Reshaping a minibinder for a bacterial Mut7-C protein

The binder covers a patch of strands and loops on a bacterial ubiquitin Mut7-C domain-containing protein, where nonpolar side chains lie beside several charged ones. All structures and binding effects here are inferred by computation, not observed in experiments.

Target: MKKINIELRLFITLKQYLPEGSSEGRAVMSFDYGSTIGDIISILNIPVDQQKLILINGVSQGISDEINTRVLNDGDIVSMFPPVGGG

Starting binder: SAEREMERFIRALLEAVSSGLFNEVYPDIRSLDRLLDRFFRVEEREREGEEEDEEEERRLEKELDKRLDEFVELVKRLRKERRRRERERERQ

The predicted pose of the binder on its target:
């Protein structure tokens, strides 16, 4: 089946969800063609009960549940940051 | 505390992202991310009561405060510059 390669950049407390051997919060991972942001979150067991700031190629994708259905393209760079405290 | 410094970082980051500046400040983001990681680790070890870890924690917090102040000011400056350039394009 077709595969795509995605560069993941997880920041701060999210780094703990990257595979062992990842360098400075970054990893290149293979996913099936048609995979989504939600698939990344599910496969890495990143908590889904808090909003995250998610960027694709440096551009904000918002914080709604619709982000999780965003389809990935080969070579995408996905950055994730933890939620800000409610204050 | 490390949590407070992290919140300052994320708030400034959100300002940069909302203004389309993420790629321009990415090197600063990486530098601050590394410093925060070190601060979280030292703060955790300081719970064991070692005096040297306590001094290192104070030094790191001071450096983080300085670097975050500088980052906040950088983002403010870049937002002003971007806004000025956008106004000039609208006049053309």
């Amino acid at each position: 089946m077709k595969k795509i390669n995605i560069e993941l950049r997880l920041f701060i407390t999210l780094k703990q969800y990257l595979p062992e051997g990842s360098s400075e919060g970054r990893a290149v991972m293979s996913f099936d063609y048609g995979s989504t942001i939600g698939d990344i979150i599910s496969i890495l067991n990143i908590p889904v009960d808090q909003q995250k700031l998610i960027l694709i190629n440096g551009v904000s994708q918002g914080i709604s549940d619709e982000i999780n259905t965003r389809v990935l393209n080969d070579g995408d760079i996905v950055s994730m940051f933890p939620p800000v405290g409610g204050g | 505390s490390a949590e407070r410094e992290m919140e300052r970082f994320i708030r400034a980051l959100l300002e940069a992202v909302s203004s389309g500046l993420f790629n321009e400040v990415y090197p600063d983001i990486r530098s601050l991310d590394r410093l925060l990681d070190r601060f979280f680790r030292v703060e955790e070890r300081e719970r064991e009561g070692e005096e040297e870890d306590e001094e290192e924690e104070r030094r790191l917090e001071k450096e983080l405060d300085k670097r975050l102040d500088e980052f906040v000011e950088l983002v403010k400056r870049l937002r002003k510059e971007r806004r000025r350039r956008e106004r000039e394009r609208e006049r053309q």

The binder has 92 residues. Its first helix lies against the target's Ile12, Leu53, Leu55, Phe81 and Val84, while its second also reaches Arg9, Phe11, Lys15 and Arg26. Each design is built from and compared with the best so far, called the template.

The first design puts leucine in place of Ile10, tyrosine in place of Leu14, alanine in place of Val17 and glutamate in place of Arg30. The modelled interface improves, and this becomes the template. Leu10 trades the target's Phe81 for Ile12 and Pro82. Tyr14 keeps target Leu53 and adds Val84 and a hydrogen bond to the Pro82 backbone, while Ala17 only grazes the surface. Glu30 turns a like-charge pairing with target Arg26 into a salt bridge. Any of these could contribute.

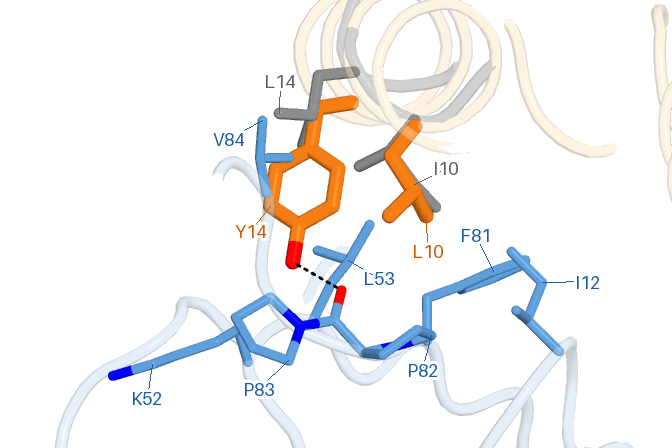
Leucine in place of Ile10 and tyrosine in place of Leu14 near target Leu53, Pro82 and Val84, with old side chains gray, new ones orange and target residues blue. Dashes in these pictures mark polar contacts in a single prediction; a bond that most other predictions lack is treated as absent in the text.

Next come tryptophan in place of Tyr14 and glutamine in place of Tyr26. This design is less likely to bind, by the model. Trp14 preserves the tyrosine's contacts, but Gln26 gives up hydrogen bonds to target Arg9 and Arg26 and most of the old ring's packing. That makes position 26 the likelier cause, though Leu10 also loses target Ile12.

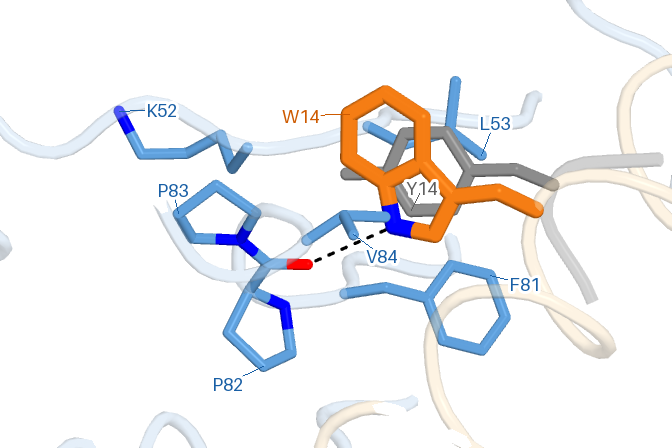
Tryptophan in place of Tyr14, beside target Leu53, Pro82, Pro83 and Val84.

With glutamate in place of Leu13 and glutamine in place of Ala17, the modelled interface deteriorates sharply. No reliable bound arrangement emerges. In the template, Leu13 rests on target Phe81, so the cost of burying a charge against that ring is a plausible explanation.

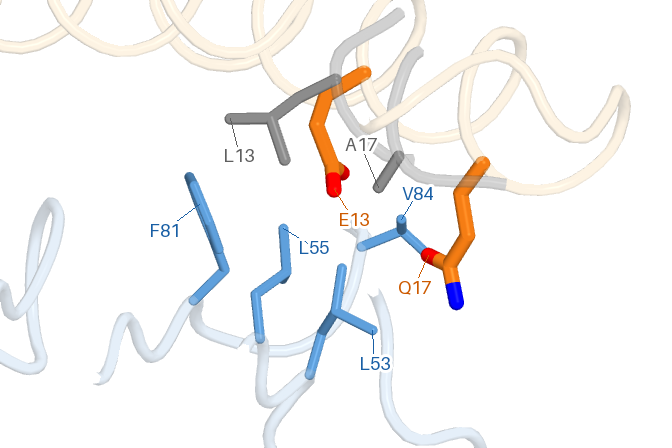
Glutamate in place of Leu13 and glutamine in place of Ala17, near target Leu53, Leu55 and Phe81.

Another design combines methionine in place of Leu10, histidine in place of Phe22, tryptophan in place of Tyr26 and phenylalanine in place of Asp33. By the model it is far less likely to bind, and its placement is uncertain. The replacements put at risk Phe22's packing against target Leu55 and Phe81, and remove the charge that pairs Asp33 with target Lys15. Their effects cannot be separated.

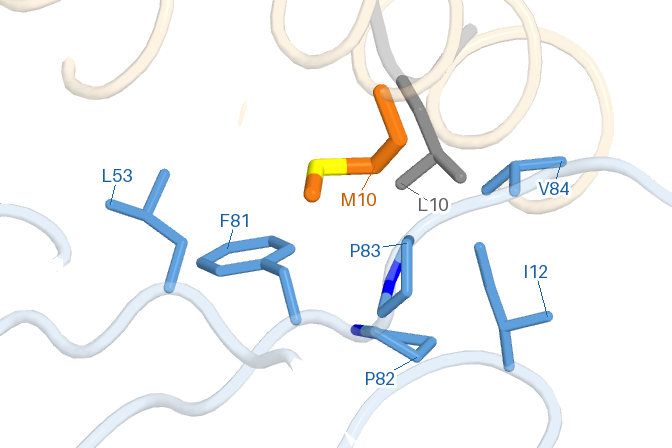
Methionine in place of Leu10, near target Ile12, Pro82 and Val84.

Glutamate in place of Ser19 and isoleucine in place of Leu68 leave the modelled interface about the same. These positions, in the first and third helices, make no lasting contact with the target before or after. The template stays.

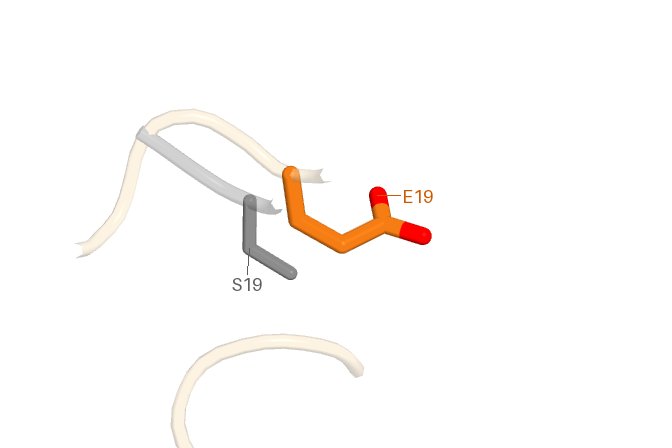
Glutamate in place of Ser19, with no target residue close enough to draw.

Lysine in place of Phe9 and valine in place of Phe22 make binding much less likely, by the model, which finds no convincing way to seat the binder. Phe9 normally covers target Ile12, and Phe22 spans target Leu55, Gly58 and Phe81. A charged chain and a short branched one probably cannot supply the same broad nonpolar surface.

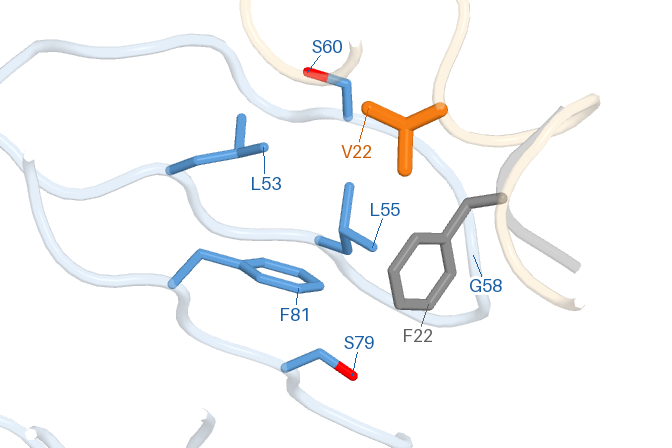
Valine in place of Phe22, facing target Leu55, Gly58 and Phe81.

With tyrosine in place of Asn23 and tryptophan in place of Glu30, the modelled interface deteriorates. Tyr23 keeps the hydrogen bond to the target's Asn57 backbone and adds one to Gly58. Trp30 exchanges the salt bridge for packing against target Phe11 and Arg26, while binder Tyr26 loses touch with Phe11. The gains apparently do not repay the losses.

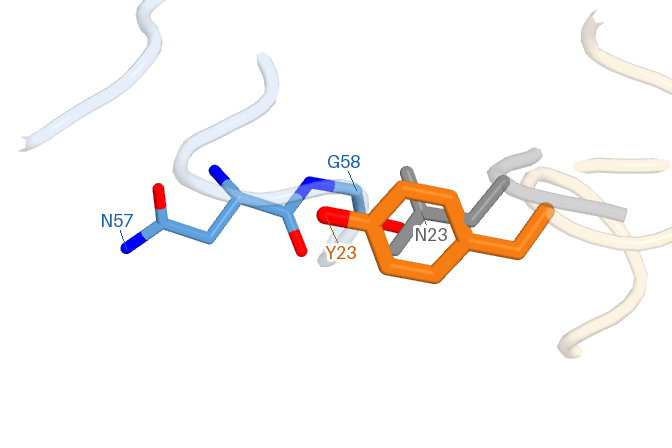
Tyrosine in place of Asn23, beside target Asn57 and Gly58.

Tyrosine in place of Asn23 returns alongside asparagine in place of Leu10, aspartate in place of Glu30 and phenylalanine in place of Arg34. The modelled interface deteriorates greatly. Asn10 hydrogen-bonds to the target backbone at Pro82 and Pro83, but the salt bridges to target Arg26 and Glu24 disappear. The binder shifts, and its Tyr14 and Tyr26 lose their respective hydrogen bonds to target Pro82 and Arg9, suggesting that the disruption spreads.

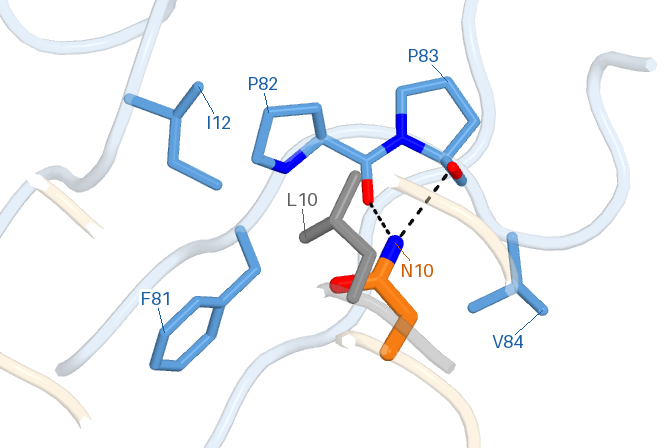
Asparagine in place of Leu10, near target Pro82, Pro83 and Val84.

Threonine in place of Arg11 and alanine in place of Asp28 give a design that is more likely to bind, by the model, and both are kept. Thr11 only brushes target Val84, where arginine packs, and position 28 has no steady contact either way. Binder Leu10 gains contact with target Phe81, hinting at an indirect adjustment, but the replaced residues' own contacts do not explain the gain.

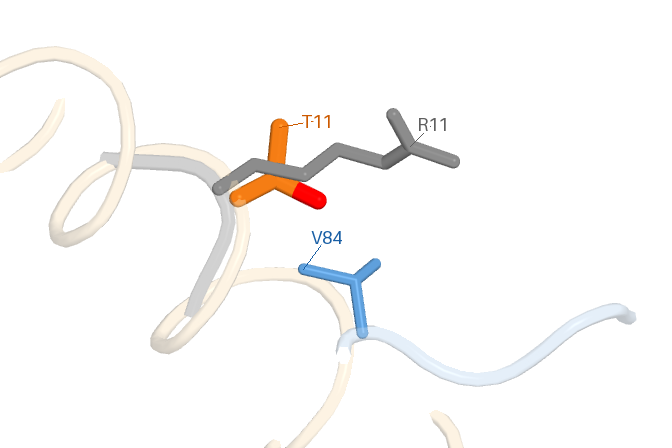
Threonine in place of Arg11, beside target Val84.

With leucine in place of Phe9 and methionine in place of Asp33, the modelled interface deteriorates severely, leaving no dependable structure. Methionine cannot reproduce aspartate's salt bridge to target Lys15, and leucine offers target Ile12 less surface than phenylalanine. Either loss could matter.

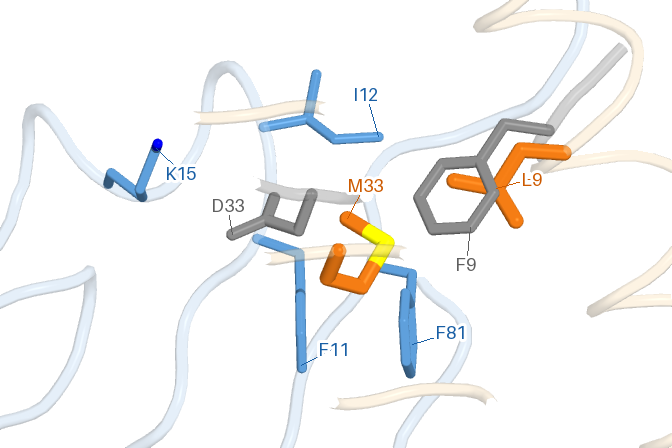
Methionine in place of Asp33 and leucine in place of Phe9, near target Phe11, Ile12 and Lys15.

The next design has arginine in place of Leu13 and isoleucine in place of Glu30. It is far less likely to bind, by the model, and cannot be positioned with confidence. A charge again replaces the leucine facing target Phe81, this time as the salt bridge to target Arg26 is removed. Position 13 seems to dislike either sign of charge, though neither is tested alone.

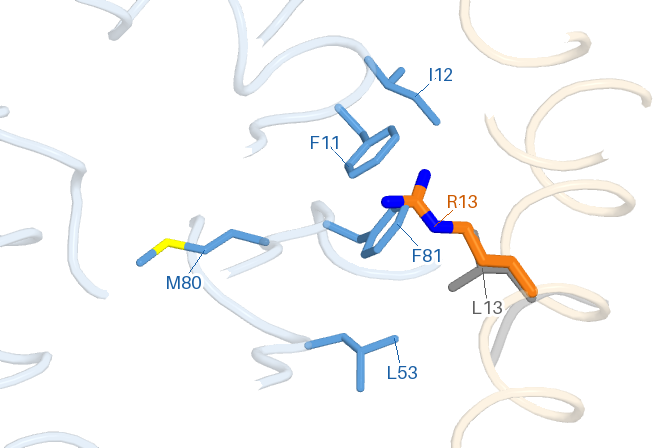
Arginine in place of Leu13, overlaid on the template's pose near target Phe11, Leu53 and Phe81.

With leucine in place of Met6 and valine in place of Leu13, the modelled interface improves, and both join the template. Leu6 still meets target Ile12, and Val13 still meets target Phe81, which binder Phe9 now reaches too. These compact nonpolar side chains may let the first helix settle more snugly.

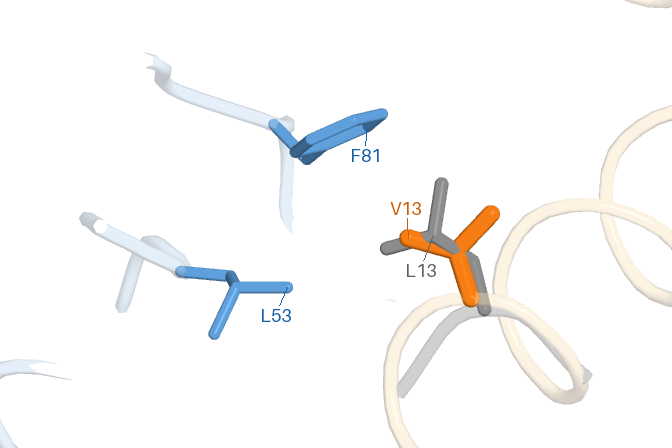
Valine in place of Leu13, beside target Leu53 and Phe81.

Then come aspartate in place of Val13, histidine in place of Tyr14, isoleucine in place of Ala17 and tryptophan in place of Tyr26. Binding becomes much less likely, by the model, with no trustworthy pose. Charge beside target Phe81 is again a suspect. So is the loss of both tyrosines, since the template's Tyr14 hydrogen-bonds to the target backbone at Leu53 and Pro82, and its Tyr26 to target Arg9 and Arg26.

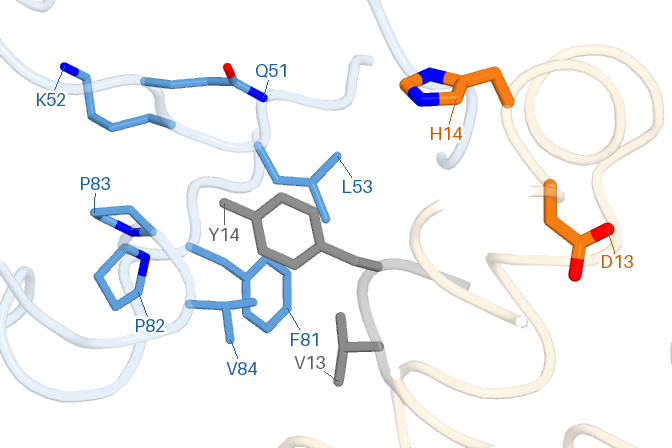
Histidine in place of Tyr14 and aspartate in place of Val13, overlaid on the template's pose near target Leu53, Phe81 and Pro82.

Given proline in place of Asn23 and glycine in place of Asp53, the modelled interface deteriorates badly. Pro23 loses the hydrogen bond to the target's Asn57 backbone and merely skims Gly58. Binder position 53, in the third helix, has no steady target contact. Both proline and glycine tend to destabilize helices, so the binder's own fold may also suffer.

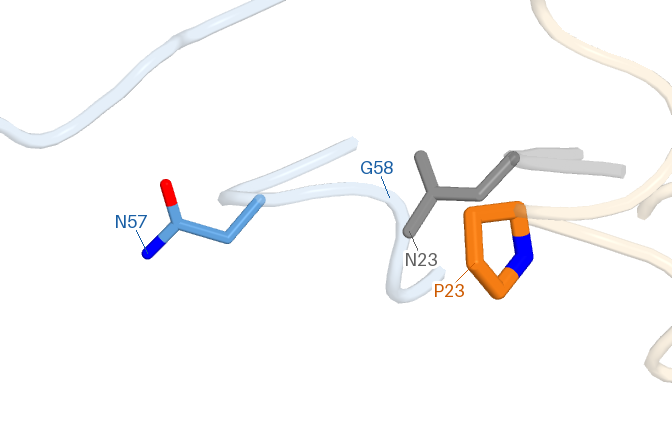
Proline in place of Asn23, near target Asn57 and Gly58.

Another design carries methionine in place of Leu6, tyrosine in place of Phe22, lysine in place of Glu30 and phenylalanine in place of Leu36. It is about as likely to bind, by the model, so the template stands. Tyr22 retains most of the ring's packing, and Met6 and Phe36 touch target Ile12. Lys30 sits near the target's positive Lys15 and Arg26 but hydrogen-bonds to its Glu24 backbone, while binder Arg34 gains a salt bridge to Glu24. The Glu30 salt bridge thus appears dispensable, perhaps because other contacts compensate.

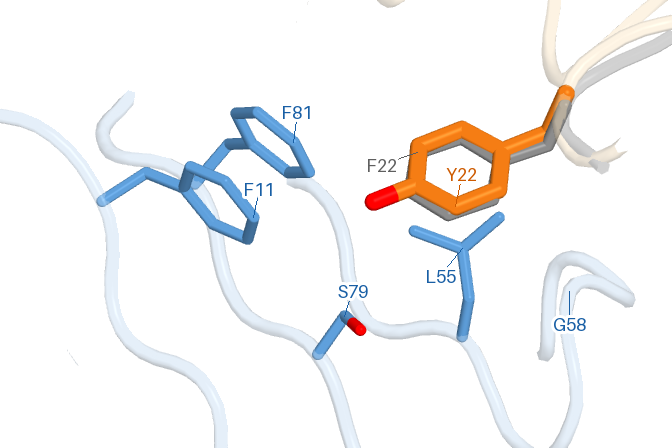
Tyrosine in place of Phe22, near target Leu55, Gly58, Ser79 and Phe81.

Glycine in place of Ser18 and lysine in place of Arg67 make little difference to the modelled interface. Neither position steadily engages the target in either form, and neither replacement is kept.

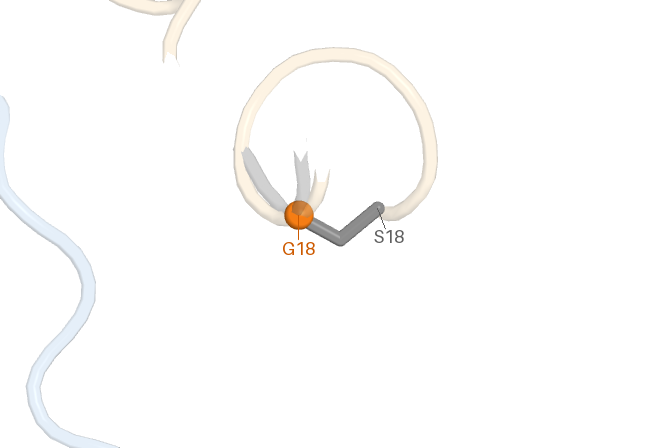
Glycine in place of Ser18, with no target residue near enough to show.

With threonine in place of Tyr14 and leucine in place of Phe22, the design is far less likely to bind, by the model, and no clear pose is found. Threonine is probably too short to reach the target backbone at Leu53 and Pro82, while leucine lacks the flat ring that lies across target Leu55, Gly58, Ser79 and Phe81.

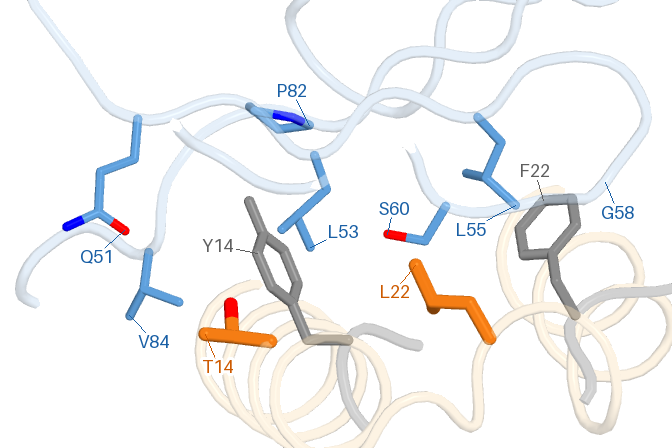
Threonine in place of Tyr14 and leucine in place of Phe22, near target Leu53, Leu55, Gly58 and Pro82.

The best design overall is the template that acquires Leu6 and Val13, along with the earlier Leu10, Thr11, Tyr14, Ala17, Ala28 and Glu30. By the model it is far more likely to bind than the starting binder, and its interface is predicted with confidence.

Final binder: SAERELERFLTAVYEAASSGLFNEVYPAIESLDRLLDRFFRVEEREREGEEEDEEEERRLEKELDKRLDEFVELVKRLRKERRRRERERERQ

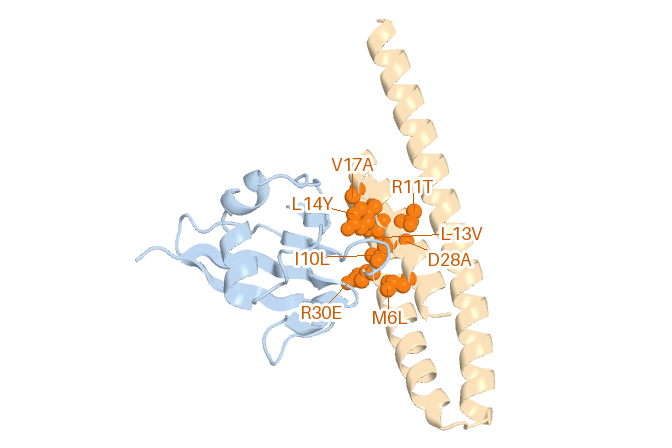
The final complex, with the target pale blue, the binder pale orange and side chains that differ from the start as orange spheres.

For this target, the predictions favor a nonpolar face on the binder's first helix. Leu6, Phe9, Leu10 and Val13 cover the target's Ile12, Phe81, Pro82 and Val84, and a small Ala17 meets target Leu53. They also favor aromatic rings at binder positions 14, 22 and 26: Tyr14 to bond with the target backbone, phenylalanine or possibly tyrosine at 22 to cover target Leu55 and Phe81, and Tyr26 to engage target Arg9 and Arg26.

Along the second helix, the favored design has Asn23 bonding to the target's Asn57 backbone, and acidic Asp33 and Asp37 pairing with target Lys15. Glu30 complements target Arg26, though lysine is tolerated there in one combination. Because the replacements all come in groups, these preferences remain inferences. The predictions argue against charge at binder position 13, proline at 23, trading the rings at 9, 14, 22 and 26 for smaller side chains, and replacing Asp33 with a nonpolar residue.